# Nanobody mutations against a GatB/YqeY domain

This site posed a problem of mixed chemistry: a largely helical surface where charged and polar side chains lie among nonpolar ones, all to be matched by one nanobody. The target was a GatB/YqeY domain-containing protein from Leptospiraceae. All structures and binding changes here were predicted by computation, not observed in experiments.

Target sequence: MLFERMQKESLEARKARDTVKAGVLTTALSQVKAIAIDDGHRAPNDADVLKVVRQFLKSVEENLALAAQGKMDASRADAFKVEKEVLLSYLPQQMSADDLRAALKKSGAKNIGEAMKYLKANHDGQYDGKLASEIAKEVIV

Starting nanobody: QVQLQESGGGLVQAGGSLRLSCAASGSVSDIIQAGWYRQAPGKQREFVAISGGSIIVYAGSVKGRFTISRDNAKNTVYLQMNSLEPEDTAVYYCNVIIDDDDYWGQGTQVTVSA

Modelled complex:
Amino acid sequence: MLFERMQKESLEARKARDTVKAGVLTTALSQVKAIAIDDGHRAPNDADVLKVVRQFLKSVEENLALAAQGKMDASRADAFKVEKEVLLSYLPQQMSADDLRAALKKSGAKNIGEAMKYLKANHDGQYDGKLASEIAKEVIV
Amino acid sequence: QVQLQESGGGLVQAGGSLRLSCAASGSVSDIIQAGWYRQAPGKQREFVAISGGSIIVYAGSVKGRFTISRDNAKNTVYLQMNSLEPEDTAVYYCNVIIDDDDYWGQGTQVTVSA
Repeated sequence: MLFERMQKESLEARKARDTVKAGVLTTALSQVKAIAIDDGHRAPNDADVLKVVRQFLKSVEENLALAAQGKMDASRADAFKVEKEVLLSYLPQQMSADDLRAALKKSGAKNIGEAMKYLKANHDGQYDGKLASEIAKEVIV
Repeated sequence: QVQLQESGGGLVQAGGSLRLSCAASGSVSDIIQAGWYRQAPGKQREFVAISGGSIIVYAGSVKGRFTISRDNAKNTVYLQMNSLEPEDTAVYYCNVIIDDDDYWGQGTQVTVSA
């Protein structure tokens, strides 16, 4: 189960004094527990973990975009890169360009808007949005 | 061992601001998470703001109004609270996680009058 894995990896990072990894995982666990508490004090589940991981990845990727614009010192940017790699390890494997081509051809979408809507409806959280947009432009033309 | 001391609470009118401080003393090593929690009378303690690694998370009810920050040189965690509402009335607790241990402050009362 992803929750138990995250607990184990958080503890290992703390023992190794890997402050960046420990910080992101411990903070993710806090949010996963909060979701379950707010939902009738149920036990945390894998869906809670995936929701938090996706929310944190959105934040991390926004900050990495700032780093690419030269708006961040190198040590902060490196921390976000580590956090991204750690968080991605909890997600299902991301779709390749070939996977996206196959999915969009199967969808029958006739424009970019339909293509992106199809991917969100059927493959949400399984692809890089920039890559998906590029492949949609390739396939739909 | 680590001891936490909160300060900066008090009585304030709705729309006002307060800045809470949490000073850590003792054998303070790498802080992996720092946060603020609150407990209103008759309610469970809830998170307000949490910082770990490069991630900062706010409870939905305080997002945009509260800001968590740290001064690592002083081992101090802050909560800037703006646009306070009566619903923000609670005892506020700071929490830090260092190595394998959680540390909690004694709490500081925040009261927001209409």

Numbering is sequential along each chain, with no antibody scheme applied. Each design was built on the running best and compared with it.

## 1. I32F

In the nanobody's CDR1, Ile32 lay against the target's Thr19, Ala22 and Thr26. With I32F, predicted binding deteriorated, and the starting design stayed the running best. Phe32 reached target Arg14 but lost Thr26, suggesting that a flat ring fitted these small residues less well than a branched chain.

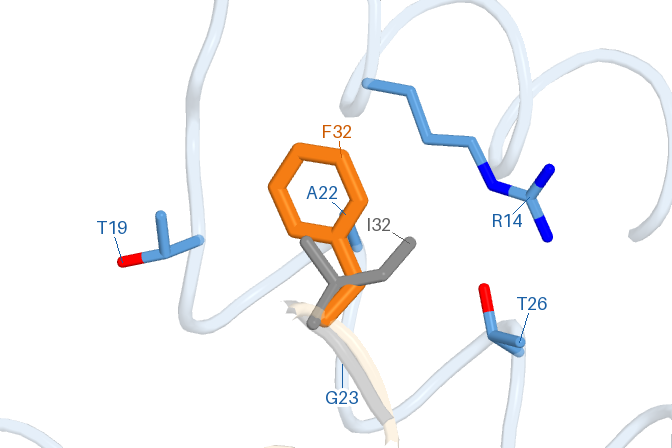
I32F near target Arg14, Thr19, Ala22 and Thr26, with the old side chain gray, the new one orange and target residues blue. Here and below, any dashes link polar atoms that lie close in one sampled model; the text counts only contacts that most of the models share.

## 2. S54M

Ser54 in CDR2 touched target Phe80 and hydrogen-bonded to Glu83 through both side chain and backbone. When S54M was tried, binding rose, per the model, and this became the running best. Met54 kept the backbone bond and spread across the target's Arg76, Ala79, Phe80 and Glu83. The wider nonpolar contact probably outweighed the lost hydroxyl bond.

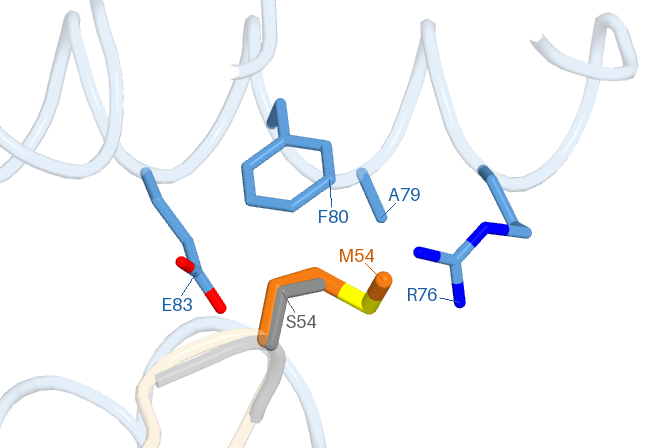
S54M with target Arg76, Ala79, Phe80 and Glu83.

## 3. D30G/I32L/M54S

In CDR1, Asp30 formed a salt bridge with target Arg17 and touched Thr19, while Ile32 met Arg14, Thr19, Ala22 and Thr26. Met54 covered the target's Phe80 patch. The predicted interaction suffered badly with D30G/I32L/M54S. Gly30 made no lasting contact, Leu32 lost both threonines, and Ser54 gave up Arg76 and Ala79. Undoing S54M probably contributed, but the three effects could not be separated.

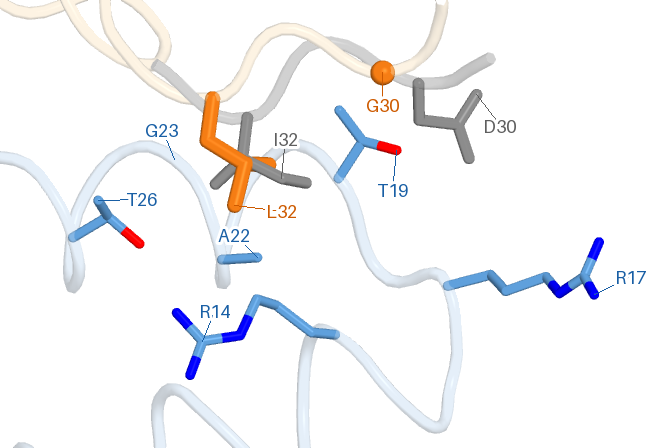
I32L and D30G with target Arg14, Arg17, Thr19, Ala22 and Thr26.

## 4. I55F

Ile55 in CDR2 rested on target Thr27 and Phe56. The I55F variant showed much poorer predicted binding. Phe55 kept Phe56, lost Thr27 and reached Val24, Val60 and Glu83, while the salt bridge to target Arg17 passed from the nanobody's Asp30 to Asp99. Despite its added contacts, the bulky ring may have shifted how the nanobody sat.

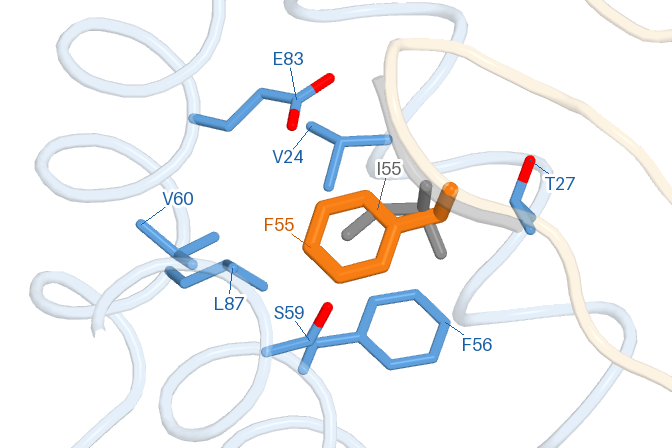
I55F among target Val24, Thr27, Phe56, Val60 and Glu83.

## 5. G52D/D99F

Gly52 in CDR2 made a backbone hydrogen bond to target Thr27, and Asp99 in CDR3 only grazed Arg14 and Arg17. For G52D/D99F, the model gave improved binding, and both mutations entered the running best.

Asp52 touched target Gly23 and hydrogen-bonded to the Val24 backbone, although it sat near the like charge of Glu83. Phe99 lay against Arg14, Arg17 and Thr19 and made a backbone hydrogen bond to Arg14. The nanobody's Gly53 gained a backbone bond to target Arg76, while Met54 lost its bond to Glu83 and Asp30 its salt bridge. Arginine's long side chain offers a good surface for nonpolar groups, which may have favored Phe99, but neither mutation was tested alone.

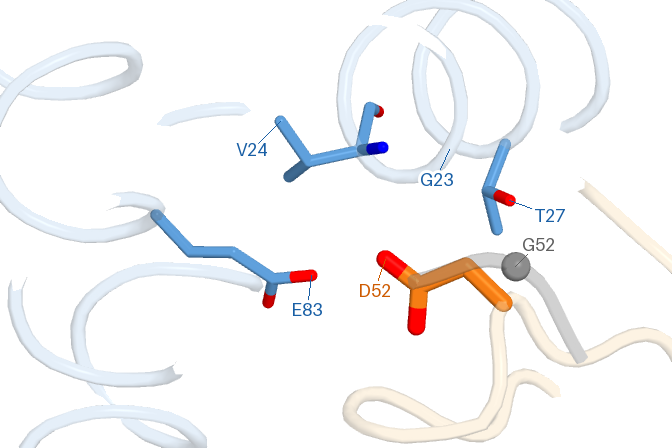
G52D with target Gly23, Val24, Thr27 and Glu83.

## 6. V28I

Val28 in CDR1 had no persistent contact with the target. With V28I, predicted binding held steady, and the mutation was not kept. Ile28 also stayed clear of the target, which likely explained why an extra carbon mattered so little.

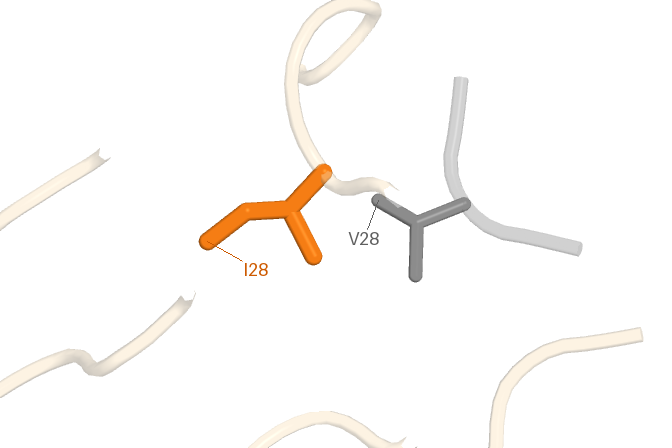
V28I, with the old nanobody laid onto the new pose and no target residue close enough to draw.

## 7. D52P/F99Y/D101N

Asp52 bonded to the target's Val24 backbone, Phe99 lay against Arg14, Arg17 and Thr19, and Asp101 in CDR3 brushed Arg14. When D52P/F99Y/D101N was tried, modelled binding dropped sharply. The variant could not be placed reliably, so no contacts explained the result. Proline restricts the backbone and cannot replace aspartate's hydrogen bond, making it one possible cause.

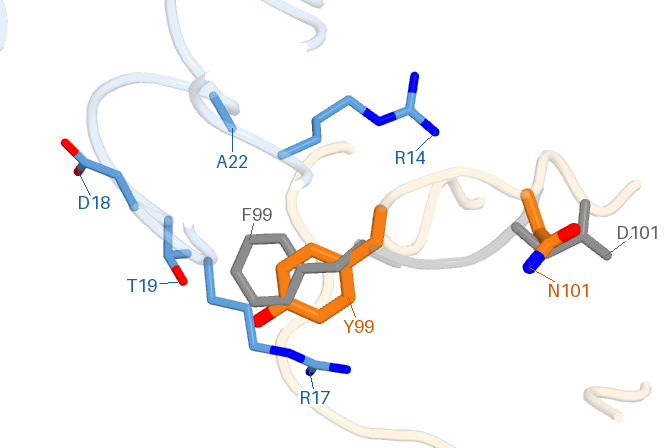
F99Y and D101N near target Arg14, Arg17 and Thr19.

## 8. F99Y/D102W

Phe99 contacted target Arg14, Arg17 and Thr19, and Asp102 in CDR3 formed a salt bridge with Arg14. The computed interaction suffered heavily with F99Y/D102W. Again the model found no dependable binding arrangement. A large ring in place of the acid may have been unsuitable, though the pair did not isolate it.

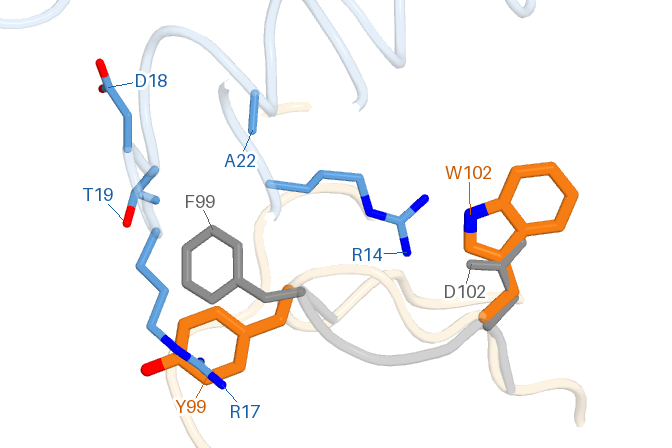
F99Y and D102W laid onto the earlier design's pose, near target Arg14, Arg17 and Thr19.

## 9. D30S

By this point, the nanobody's Asp30 only skimmed target Thr19. The D30S variant showed essentially unchanged predicted binding and was not carried forward. Ser30 made the same faint contact, and with the Arg17 salt bridge already absent, there was probably little to lose.

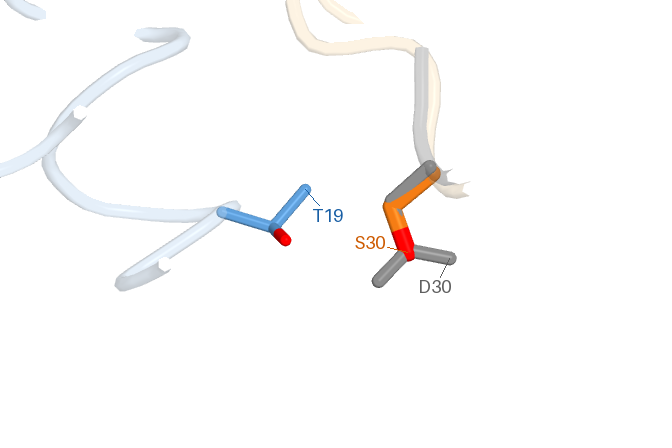
D30S beside target Thr19.

## 10. D102L

The nanobody's Asp102 paired its charge with target Arg14. For D102L, the model gave strongly impaired binding. Leu102 had no stable target contact. Losing the salt bridge, introducing a hydrophobic group at a polar position, or both could have been responsible.

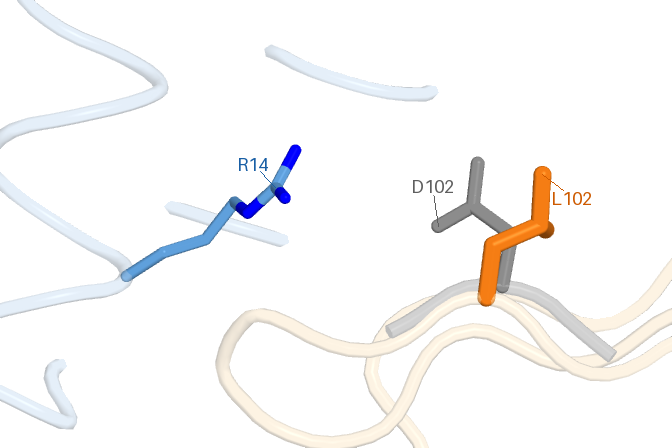
D102L with target Arg14.

## 11. F99Y/D102Q

Phe99 again started against target Arg14, Arg17 and Thr19, with Asp102 bridged to Arg14. With F99Y/D102Q, predicted binding held about level, leaving the running best in place. Tyr99 preserved the phenylalanine's contacts and added a hydrogen bond to Thr19, while Gln102 did not engage the target.

The salt bridge was thus dispensable here. Either the new bond compensated, or position 102 mainly needed to stay polar. Tyr99 alone also became an unlikely explanation for designs 7 and 8.

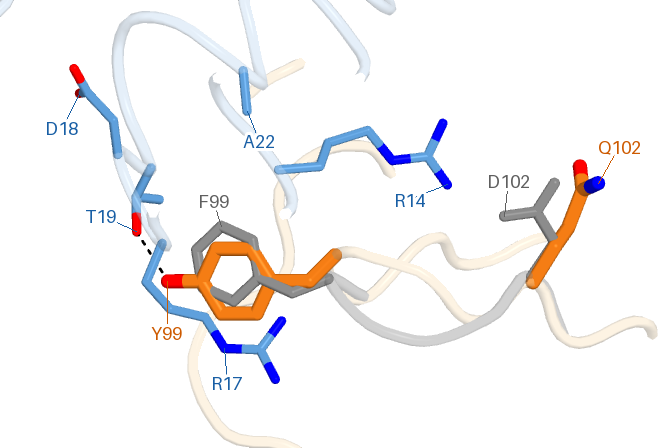
F99Y and D102Q with target Arg14, Arg17 and Thr19.

## 12. V28I/F99L/D100L

Val28 lay away from the target, Phe99 met Arg14, Arg17 and Thr19, and Asp100 in CDR3 only edged up to the two arginines. When V28I/F99L/D100L was tried, binding rose, per the model, and all three mutations joined the running best.

Leu99 retained the backbone bond to target Arg14 and the contact with Arg17. Leu100 settled against Arg14 and Lys15, and the nanobody's Asp30 regained its Arg17 salt bridge. Ile28 still touched nothing and had been neutral alone, so the gain probably came from the leucines, whose nonpolar chains could cover the hydrocarbon stems of arginine and lysine.

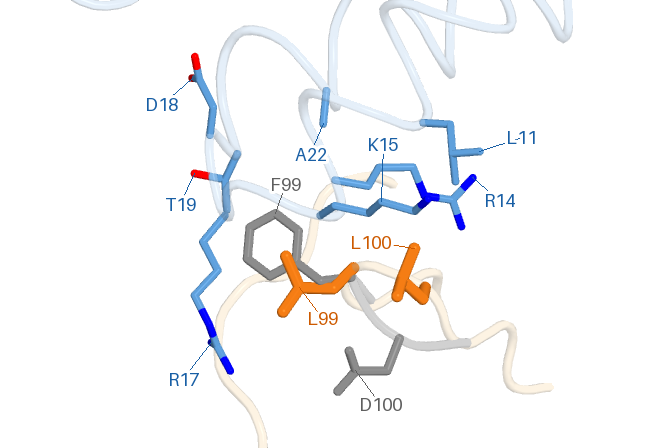
F99L and D100L with target Leu11, Arg14, Lys15, Arg17 and Thr19.

## 13. I50L/L100K

Ile50 in CDR2 touched target Thr27, and Leu100 rested on Arg14 and Lys15. The predicted interaction suffered severely with I50L/L100K, and the variant's placement was uncertain. Lys100 would bring a positive charge next to two others, so repulsion was plausible, although I50L may also have contributed.

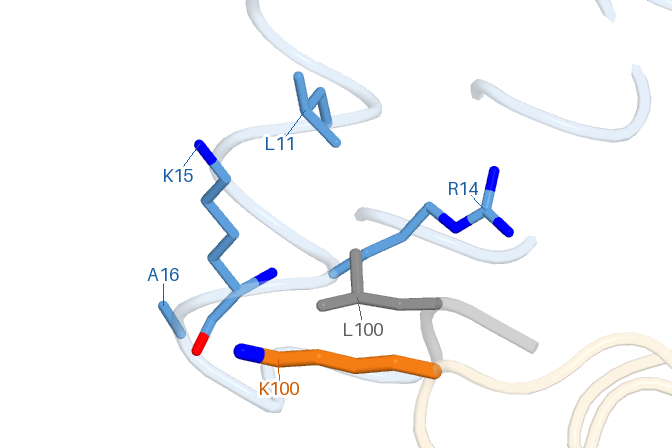
L100K laid onto the earlier design's pose, near target Leu11, Arg14 and Lys15.

## 14. S51D/I55V/L99F

In CDR2, Ser51 lightly touched target Thr27 and Ile55 met Phe56 and Val60, while Leu99 in CDR3 engaged Arg14 and Arg17. The S51D/I55V/L99F variant showed far poorer predicted binding, with no trustworthy complex to inspect. Phe99 had been accommodated earlier, so suspicion fell more on the added acid beside Asp52 or on the shorter Val55.

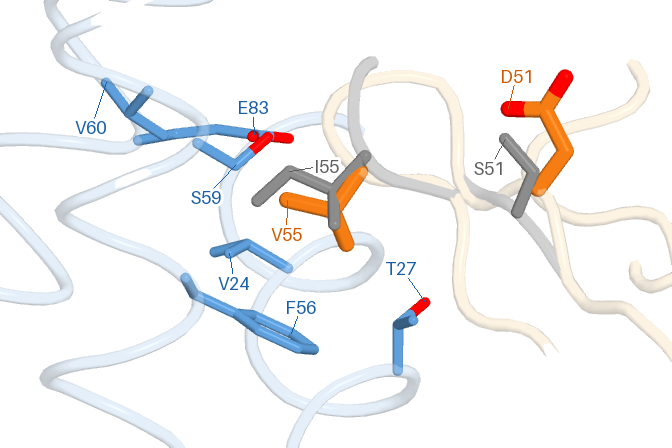
I55V and S51D laid onto the earlier design's pose, near target Val24, Thr27, Phe56, Val60 and Glu83.

## 15. V57L/I97L/L99V

Val57 in CDR2 contacted target Gln31 and Phe56. In CDR3, Ile97 lay at the fringe of Arg14 and Thr26, and Leu99 engaged Arg14 and Arg17. For V57L/I97L/L99V, the model gave greatly impaired binding and no reliable geometry. All three swaps stayed aliphatic, which hinted that length and branching mattered, but the cause remained unresolved.

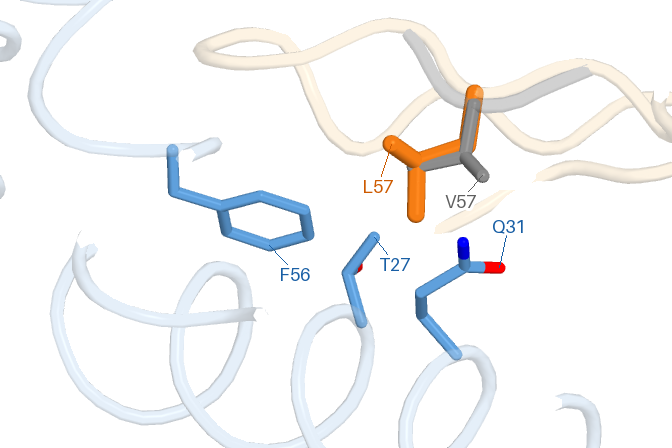
V57L laid onto the earlier design's pose, near target Thr27, Gln31 and Phe56.

## The final design and what the predictions favored

Design 12 was the best overall, carrying V28I/G52D/S54M/D99L/D100L relative to the start. Its predicted binding was far better than the starting nanobody's, and its interface was modelled with confidence.

Final nanobody: QVQLQESGGGLVQAGGSLRLSCAASGSISDIIQAGWYRQAPGKQREFVAISDGMIIVYAGSVKGRFTISRDNAKNTVYLQMNSLEPEDTAVYYCNVIILLDDYWGQGTQVTVSA

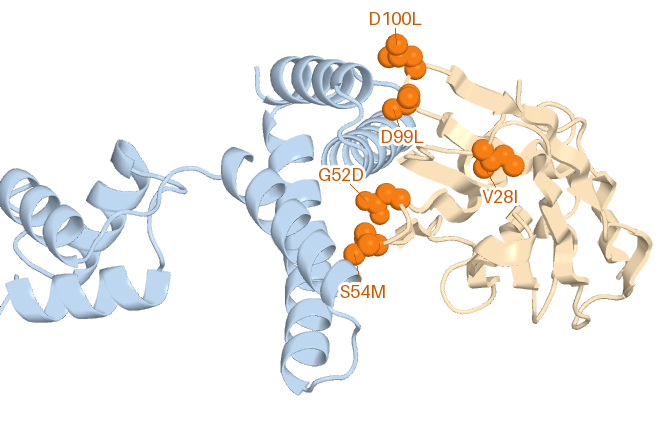
The final complex, with the target pale blue, the nanobody pale orange and side chains that differ from the start as orange spheres.

In CDR1, the predictions favored Ile32 against the target's Thr19, Ala22 and Thr26. Polar Gln33, never varied, hydrogen-bonded to target Thr27 and Ser30. In CDR2, they favored a long, flexible nonpolar Met54 over the target's Phe80 patch, with Ile55 and Val57 around Phe56 and Asp52 bonded to the Val24 backbone. In CDR3, the best design set leucines at 99 and 100 against the target's basic Arg14, Lys15 and Arg17, although 99 also accepted aromatic rings. Position 102 appeared to need an acidic or polar side chain.

The clearest things to avoid were phenylalanine at 32 or 55 and a hydrophobic residue at 102. Proline at 52, an acid at 51 and a positive charge at 100 were also suspect, but appeared only alongside other mutations.